How does a small protein grip a surface where broad aromatic rings lie among polar and charged groups? It has to cover the rings without crowding them, while leaving polar atoms a partner or access to water. Here that surface belongs to a bacterial DUF1905 domain-containing protein, and the design is an 80-residue minibinder. All structures and outcomes are computed, and none has been checked by experiment.

Target sequence: MKPKTYTFKAKLWIYPGNTAWHFVTINKVLAKKINDDRMEPRGGWGSIPMTVSVGDTVWDTSIFWSKDGTFLLPIKNEVRKKEGIYADDTVHVTLATRHR

Starting binder: SLEAEAEAIARRVFRRARRRGMSPEEAAEEVARELRRTGRFGPRVSAAYRAADNAVLVAREDPNGDIEDPLVVPLPDDDQ

Folding the sequences together gives this model.
Amino acid sequence: MKPKTYTFKAKLWIYPGNTAWHFVTINKVLAKKINDDRMEPRGGWGSIPMTVSVGDTVWDTSIFWSKDGTFLLPIKNEVRKKEGIYADDTVHVTLATRHR
Amino acid sequence: SLEAEAEAIARRVFRRARRRGMSPEEAAEEVARELRRTGRFGPRVSAAYRAADNAVLVAREDPNGDIEDPLVVPLPDDDQ
């Protein structure tokens, strides 16, 4: 089965508090499309495994549900360093679903 | 499970901190301190509150501070 692919732009932001967690938000419209395209039942944790591409960097992670109907996608430090992206930058993201 | 234990601790500690007048951000830090104090979740466990979700996000961090194994802990709507 071929992975489903989604491309979008979103602002990089830092999760409030004492952490240095960096996320982009997958908006409600795209989040609904991702959910509608899934063949699997929703899991207990509400996360979806993804392969992510930003610039020239590709890595595996998961996106996780927010109560407001969006998903959050973590952007790890090594990707941010390689791609030269910082909080408040607009990031061009490609997601691909992973099965297993 | 360890996740169920973390969720229970997070809900209890956050609610207690809020009742004592701490801000949501301070309450999330109390959650992180308690999780670290138990020794069961590793030394790099952190927590953060997000108002849009009315939830505490609990996660381990690698040495670079990158989030691992996130757990979203929804808080009851005790509104108002």

Each trial alters the current lead, the best design so far.

## Trial 1: P70A

What happens when P70A replaces a proline in the binder's third strand? The design ranks far better. Both residues rest against target Phe64, but binder Ile67 now reaches that ring too, and binder Arg50 meets target Pro16. Binder Asp53 loses its hydrogen bonds to target Ser66 and Lys67. Removing proline's rigid ring may let the strand settle more comfortably. The change is kept.

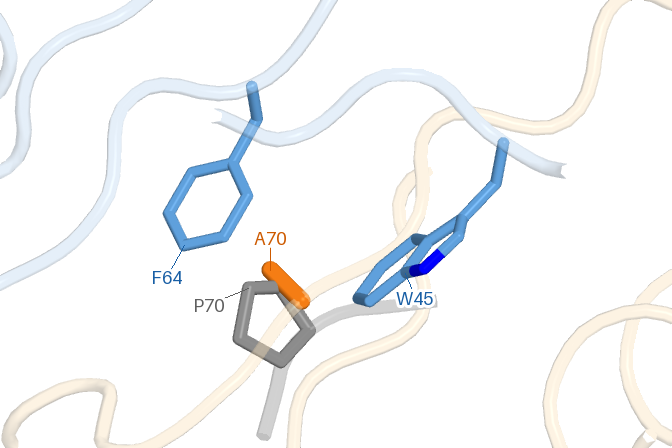
P70A, with the old side chain in gray, the new one in orange, and target Trp45 and Phe64 in blue. Dashes in these pictures mark polar contacts in a single prediction; some don't hold up in repeat predictions, and the text doesn't count them.

## Trial 2: S46R

How does S46R, in the first strand, fare? It is predicted to strengthen binding and is carried forward. Arginine lies against target Trp21, as serine does, and a longer side chain may cover that ring better. The gain comes despite lost packing between binder Glu61 and target Trp21, and between binder Asp66 and target Asn77.

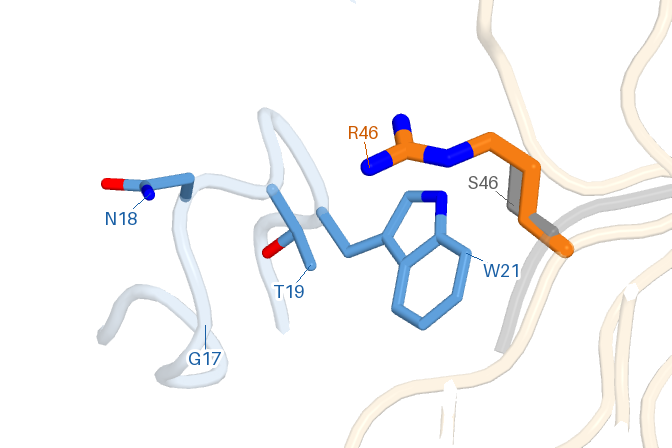
S46R beside target Asn18, Thr19 and Trp21.

## Trial 3: D69E

Does lengthening a third-strand acid with D69E matter? The ranking hardly moves. Aspartate only grazes target Ser47 and Phe64, whereas glutamate hydrogen-bonds to Ser47. That bond may simply replace one to water, for little net gain. The current lead stays.

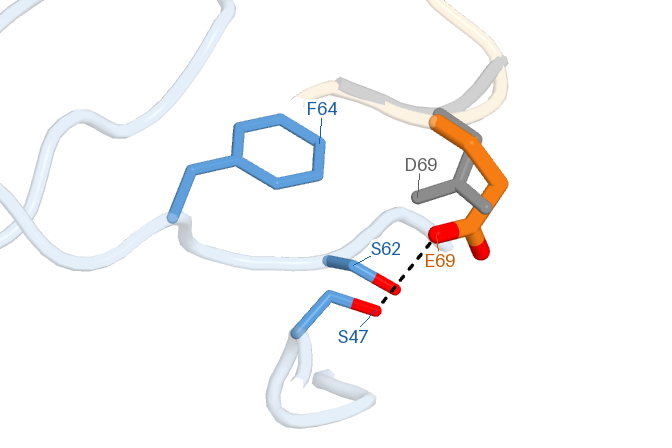
D69E with target Ser47, Ser62 and Phe64.

## Trial 4: A52L

What does A52L do in a binder loop? It makes a poorer predicted binder and is dropped. Neither alanine nor leucine touches the target consistently, so the contacts leave this loss unexplained.

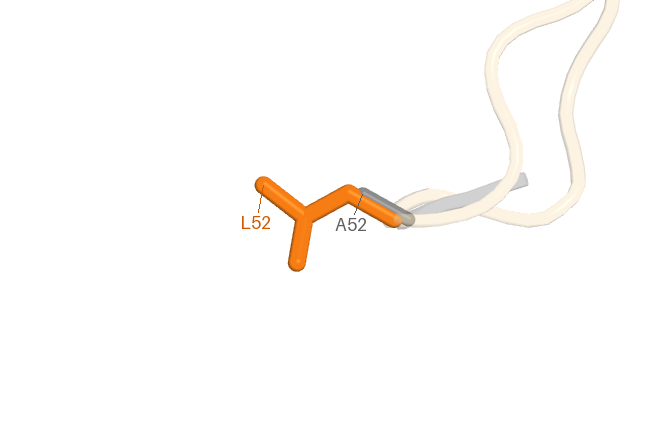
A52L, with no target residue near enough to draw.

## Trial 5: A70I

What comes of offering target Phe64 more hydrocarbon through A70I? The design comes out far behind in the prediction. Isoleucine still meets the ring, but the binder shifts, separating its Ile67 from target Phe64, its Arg50 from target Pro16 and its Pro74 from target Lys67. The branched side chain probably needs too much room, and alanine stays.

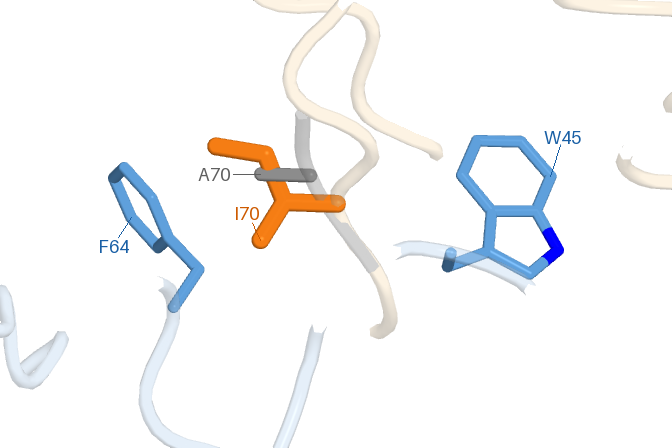
A70I near target Trp45 and Phe64.

## Trial 6: Y49M + E61I + D69Y

How does Y49M + E61I + D69Y, one change in each strand, compare? It ranks far worse and is discarded. In the current lead, Glu61 hydrogen-bonds to target Trp21, while Tyr49 and Asp69 only brush the target. Isoleucine cannot make that bond, but the variant has no reliable placement on the target, and no single change can be blamed.

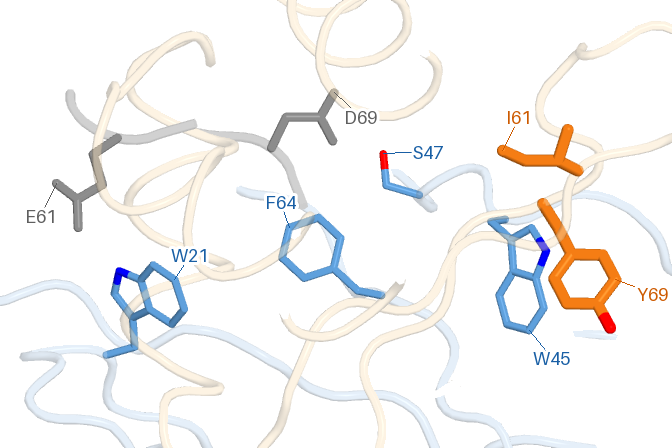
D69Y and E61I laid onto the earlier design's pose, with target Trp21, Trp45, Ser47 and Phe64.

## Trial 7: I67P + A70I + D77P

What if two loop prolines accompany the strand isoleucine, in I67P + A70I + D77P? The trio heavily underperforms in silico and is dropped. Binder Ile67 touches target Trp21, Phe23 and Phe64, but proline keeps only Trp21. Binder Ile70 adds target Phe23 and Pro74, while position 77 has no lasting contact either way. Since A70I alone does badly, the prolines' share is unclear.

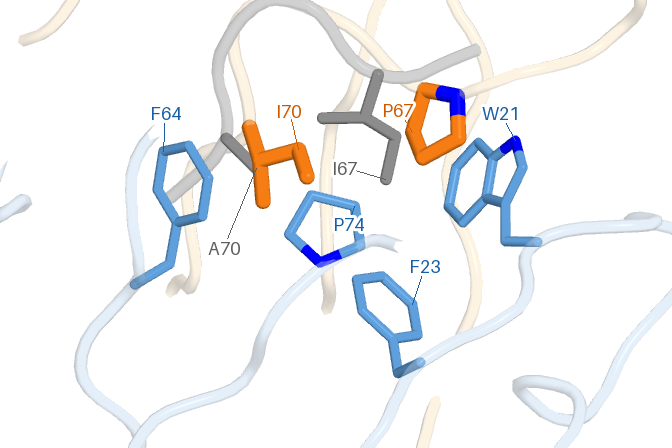
I67P and A70I among target Trp21, Phe23, Phe64 and Pro74.

## Trial 8: A70L

Does branching farther from the backbone, with A70L, make a difference? This too is predicted to weaken binding greatly. Leucine reaches target Phe23 as well as Phe64, but the binder moves: its Arg50 leaves target Trp13 and Pro16, and its Leu57 leaves target Tyr15. Extra local contact seems to cost the wider fit, so alanine remains.

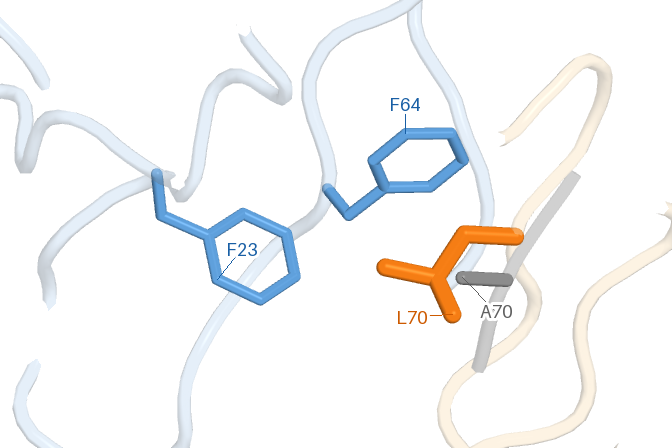
A70L beside target Phe23 and Phe64.

## Trial 9: E7I + P74W

What do two large hydrophobic residues, E7I + P74W, bring? The prediction is essentially level. Binder position 7, in the first helix, has no stable target contact before or after. In the third strand, tryptophan lies against target Lys67 just as proline does, finding no new partner. Neither change is kept.

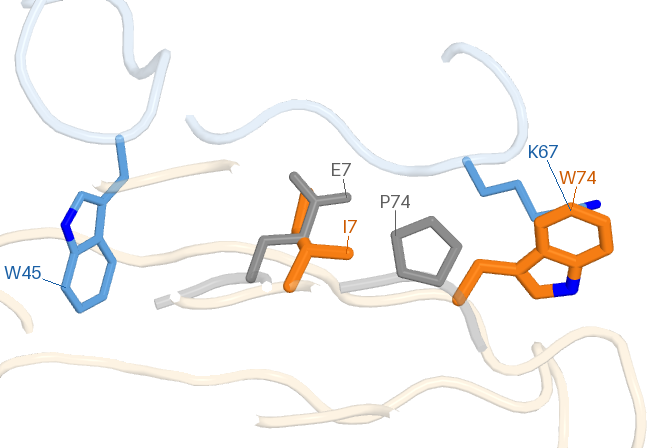
P74W and E7I with target Trp45 and Lys67.

## Trial 10: A70R

How does a flexible, charged side chain fare in A70R? It gives a far poorer predicted binder. Arginine trades packing against target Phe64 for a hydrogen bond to the backbone of target Ser62. The binder is displaced, its Ala48 losing target Trp21 and its Ile67 losing target Phe64. Alanine stays, and its small size looks like the reason it suits this spot.

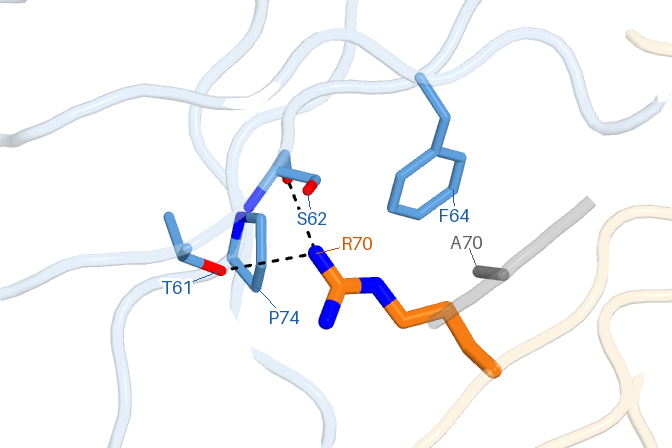
A70R with target Thr61, Ser62, Phe64 and Pro74.

## Trial 11: I67V + V72L

What follows when I67V + V72L trims a loop residue and extends one in the third strand? The pair comes out ahead in the prediction and enters the current lead. Binder Val67 keeps target Trp21 and Phe64 but gives up Phe23. Where binder Val72 only skims target Trp65 and Leu72, the new leucine rests on target Ser66 and Lys67. That added reach may help, though neither change is tested alone.

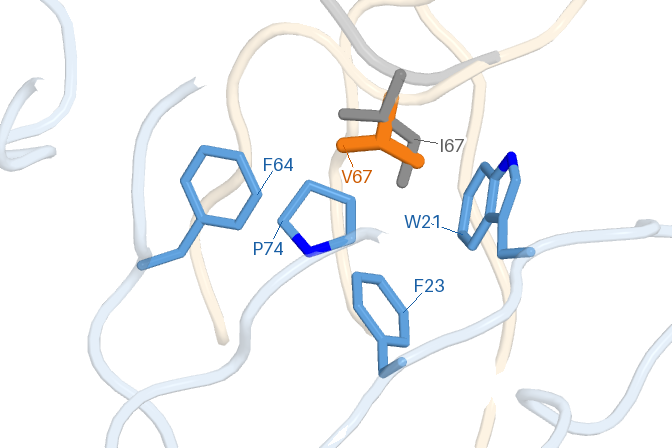
I67V among target Trp21, Phe23, Phe64 and Pro74.

## Trial 12: D77P

What does the loop change D77P do by itself? It ranks about the same and is not kept. Neither residue holds a contact with the target, which fits a position that matters little to the interface.

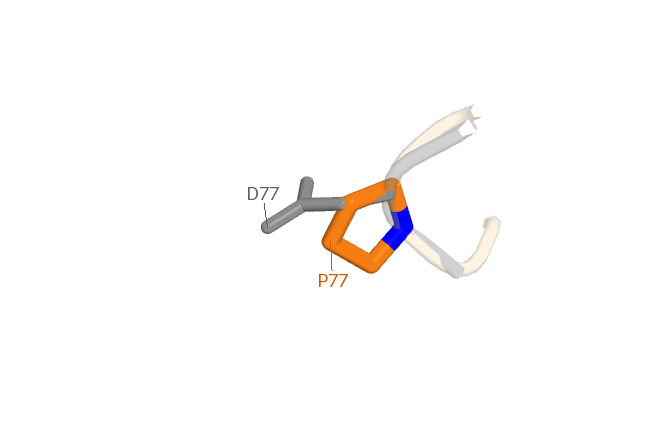
D77P, with no target residue close enough to show.

## Trial 13: R50F

Does R50F, in the first strand, suit the target's nearby rings? It is predicted to weaken binding sharply. Arginine spans target Trp13, Tyr15 and Pro16, while phenylalanine meets only Tyr15, which in turn loses binder Leu57. A rigid ring may disturb the neighboring packing, so the current lead stands.

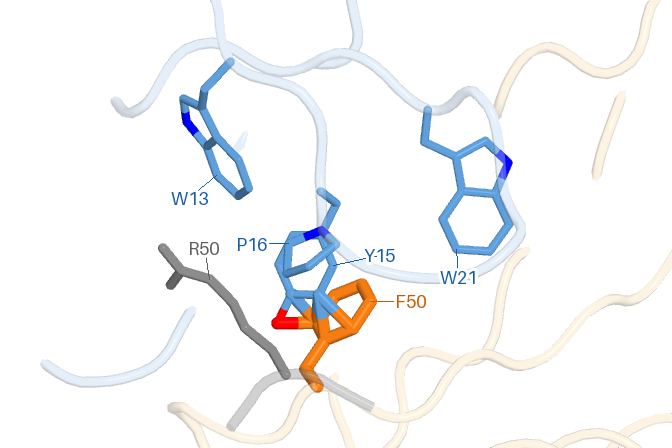
R50F near target Trp13, Tyr15, Pro16 and Trp21.

## Trial 14: R50N + E68D + D69E

How do three polar strand changes, R50N + E68D + D69E, fare together? They outperform the current lead in silico and are all kept. Binder Asn50 retains target Tyr15 and Pro16 but not Trp13, and binder position 68 remains marginal. By this stage binder Asp69 already lies against target Trp45 and hydrogen-bonds to its backbone and to target Ser47; glutamate does the same. The contacts do not reveal the source of the gain.

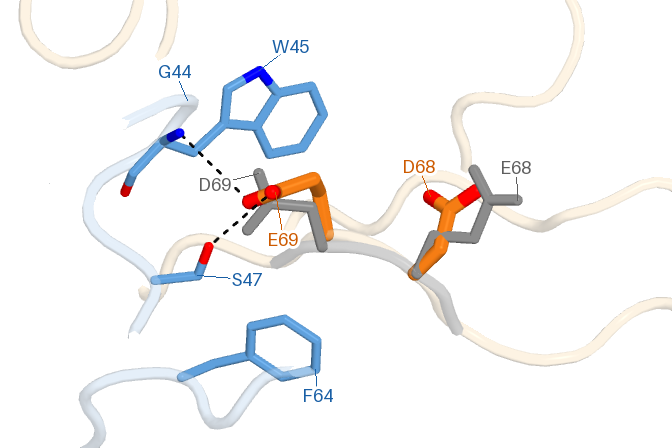
D69E and E68D with target Gly44, Trp45, Ser47 and Phe64.

## Trial 15: N50Q + E61K + V67I

What happens when N50Q + E61K + V67I enlarges two side chains and reverses a charge? The design falls far behind in the prediction and is discarded. It cannot be placed with confidence, so its contacts are unknown. Lysine cannot accept a hydrogen bond from target Trp21 as binder Glu61 can, a plausible cause, but the other changes also alter residues that touch the target.

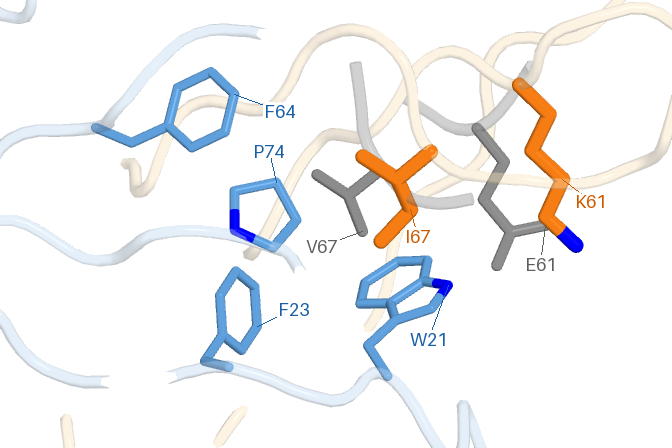
V67I and E61K with target Trp21, Phe23, Phe64 and Pro74.

## Trial 16: E3R + R46Y + L71K

How do the target's tryptophans respond to E3R + R46Y + L71K? Predicted binding is little changed, and the current lead stays. Binder positions 3, in the first helix, and 71, in the third strand, still touch target Trp45, and position 46 still touches target Trp21. These contacts appear to accept varied chemistry, although opposing effects could cancel.

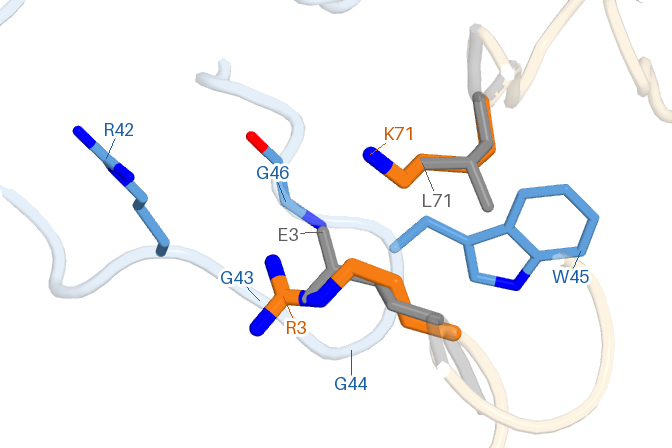
E3R and L71K around target Arg42, Gly44 and Trp45.

## Trial 17: R60L

Does removing a second-strand charge with R60L matter? The result is roughly a tie, so arginine stays. Both side chains lean on target Trp45, suggesting that their hydrocarbon portions supply the contact.

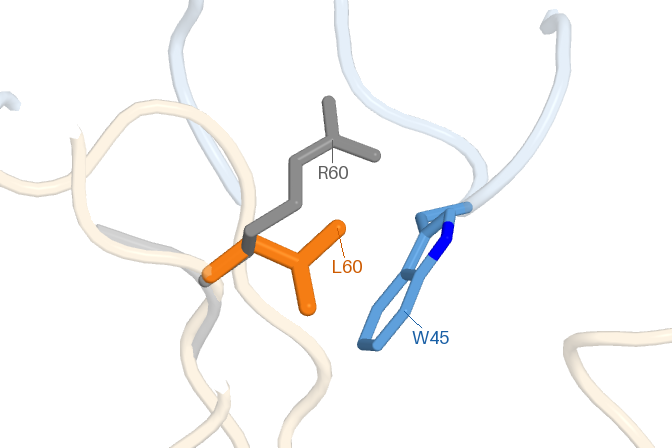
R60L beside target Trp45.

## Trial 18: R46E

What does the charge reversal R46E do in the first strand? It ranks about level and is not adopted. Glutamate meets target Trp21 as arginine and tyrosine do, so the advantage over serine probably reflects size more than charge.

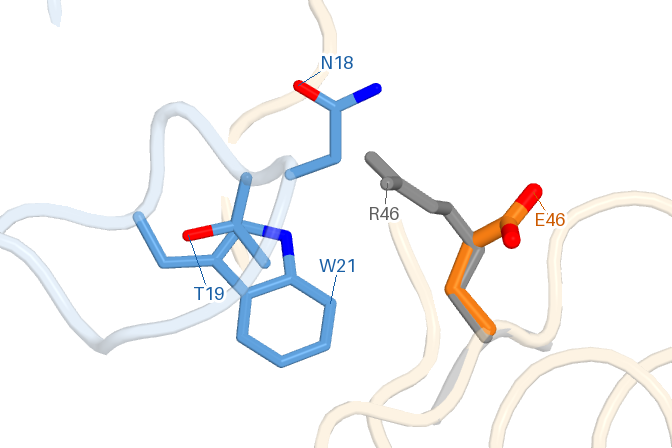
R46E beside target Asn18, Thr19 and Trp21.

## The final design

The best design is that of trial 14, carrying S46R + R50N + I67V + E68D + D69E + P70A + V72L. It ranks far better than the start, and its interface is predicted with confidence.

Final binder: SLEAEAEAIARRVFRRARRRGMSPEEAAEEVARELRRTGRFGPRVRAAYNAADNAVLVAREDPNGDVDEALLVPLPDDDQ

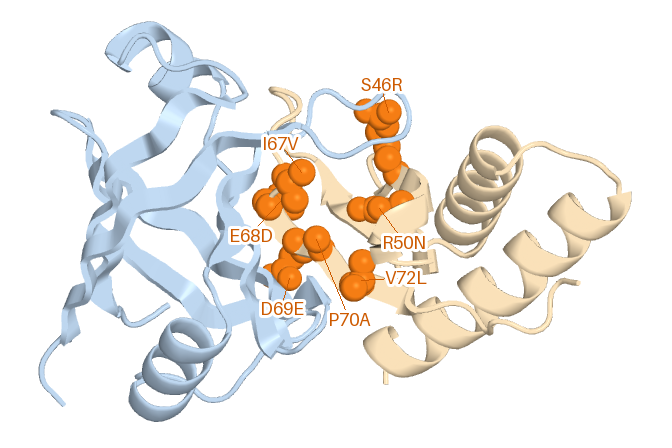
The final complex, with the target in pale blue, the binder in pale orange, and side chains that differ from the start as orange spheres.

The predictions favor a binder that fits closely over target Tyr15, Trp21, Phe23, Trp45 and Phe64. The clearest preference is alanine at binder position 70, against target Phe64. Modest hydrophobic side chains at binder positions 48, 57, 59 and 67 gather around target Trp21, joined by a side chain longer than serine at 46, of either charge. Binder Leu72 extends the packing to target Ser66 and Lys67.

Acids supply the hydrogen bonds: binder Glu61 to target Trp21, binder Asp66 to the backbone of target Asn77, and binder Glu69 to target Ser47 and the Trp45 backbone. Arginine or asparagine at binder position 50 covers target Tyr15 and Pro16, while binder positions 3, 60 and 71 appear tolerant.

The predictions argue against proline or bulky residues at binder position 70, phenylalanine at 50 and leucine at 52. Replacing binder Glu61 also looks risky, though that evidence comes only from combined changes.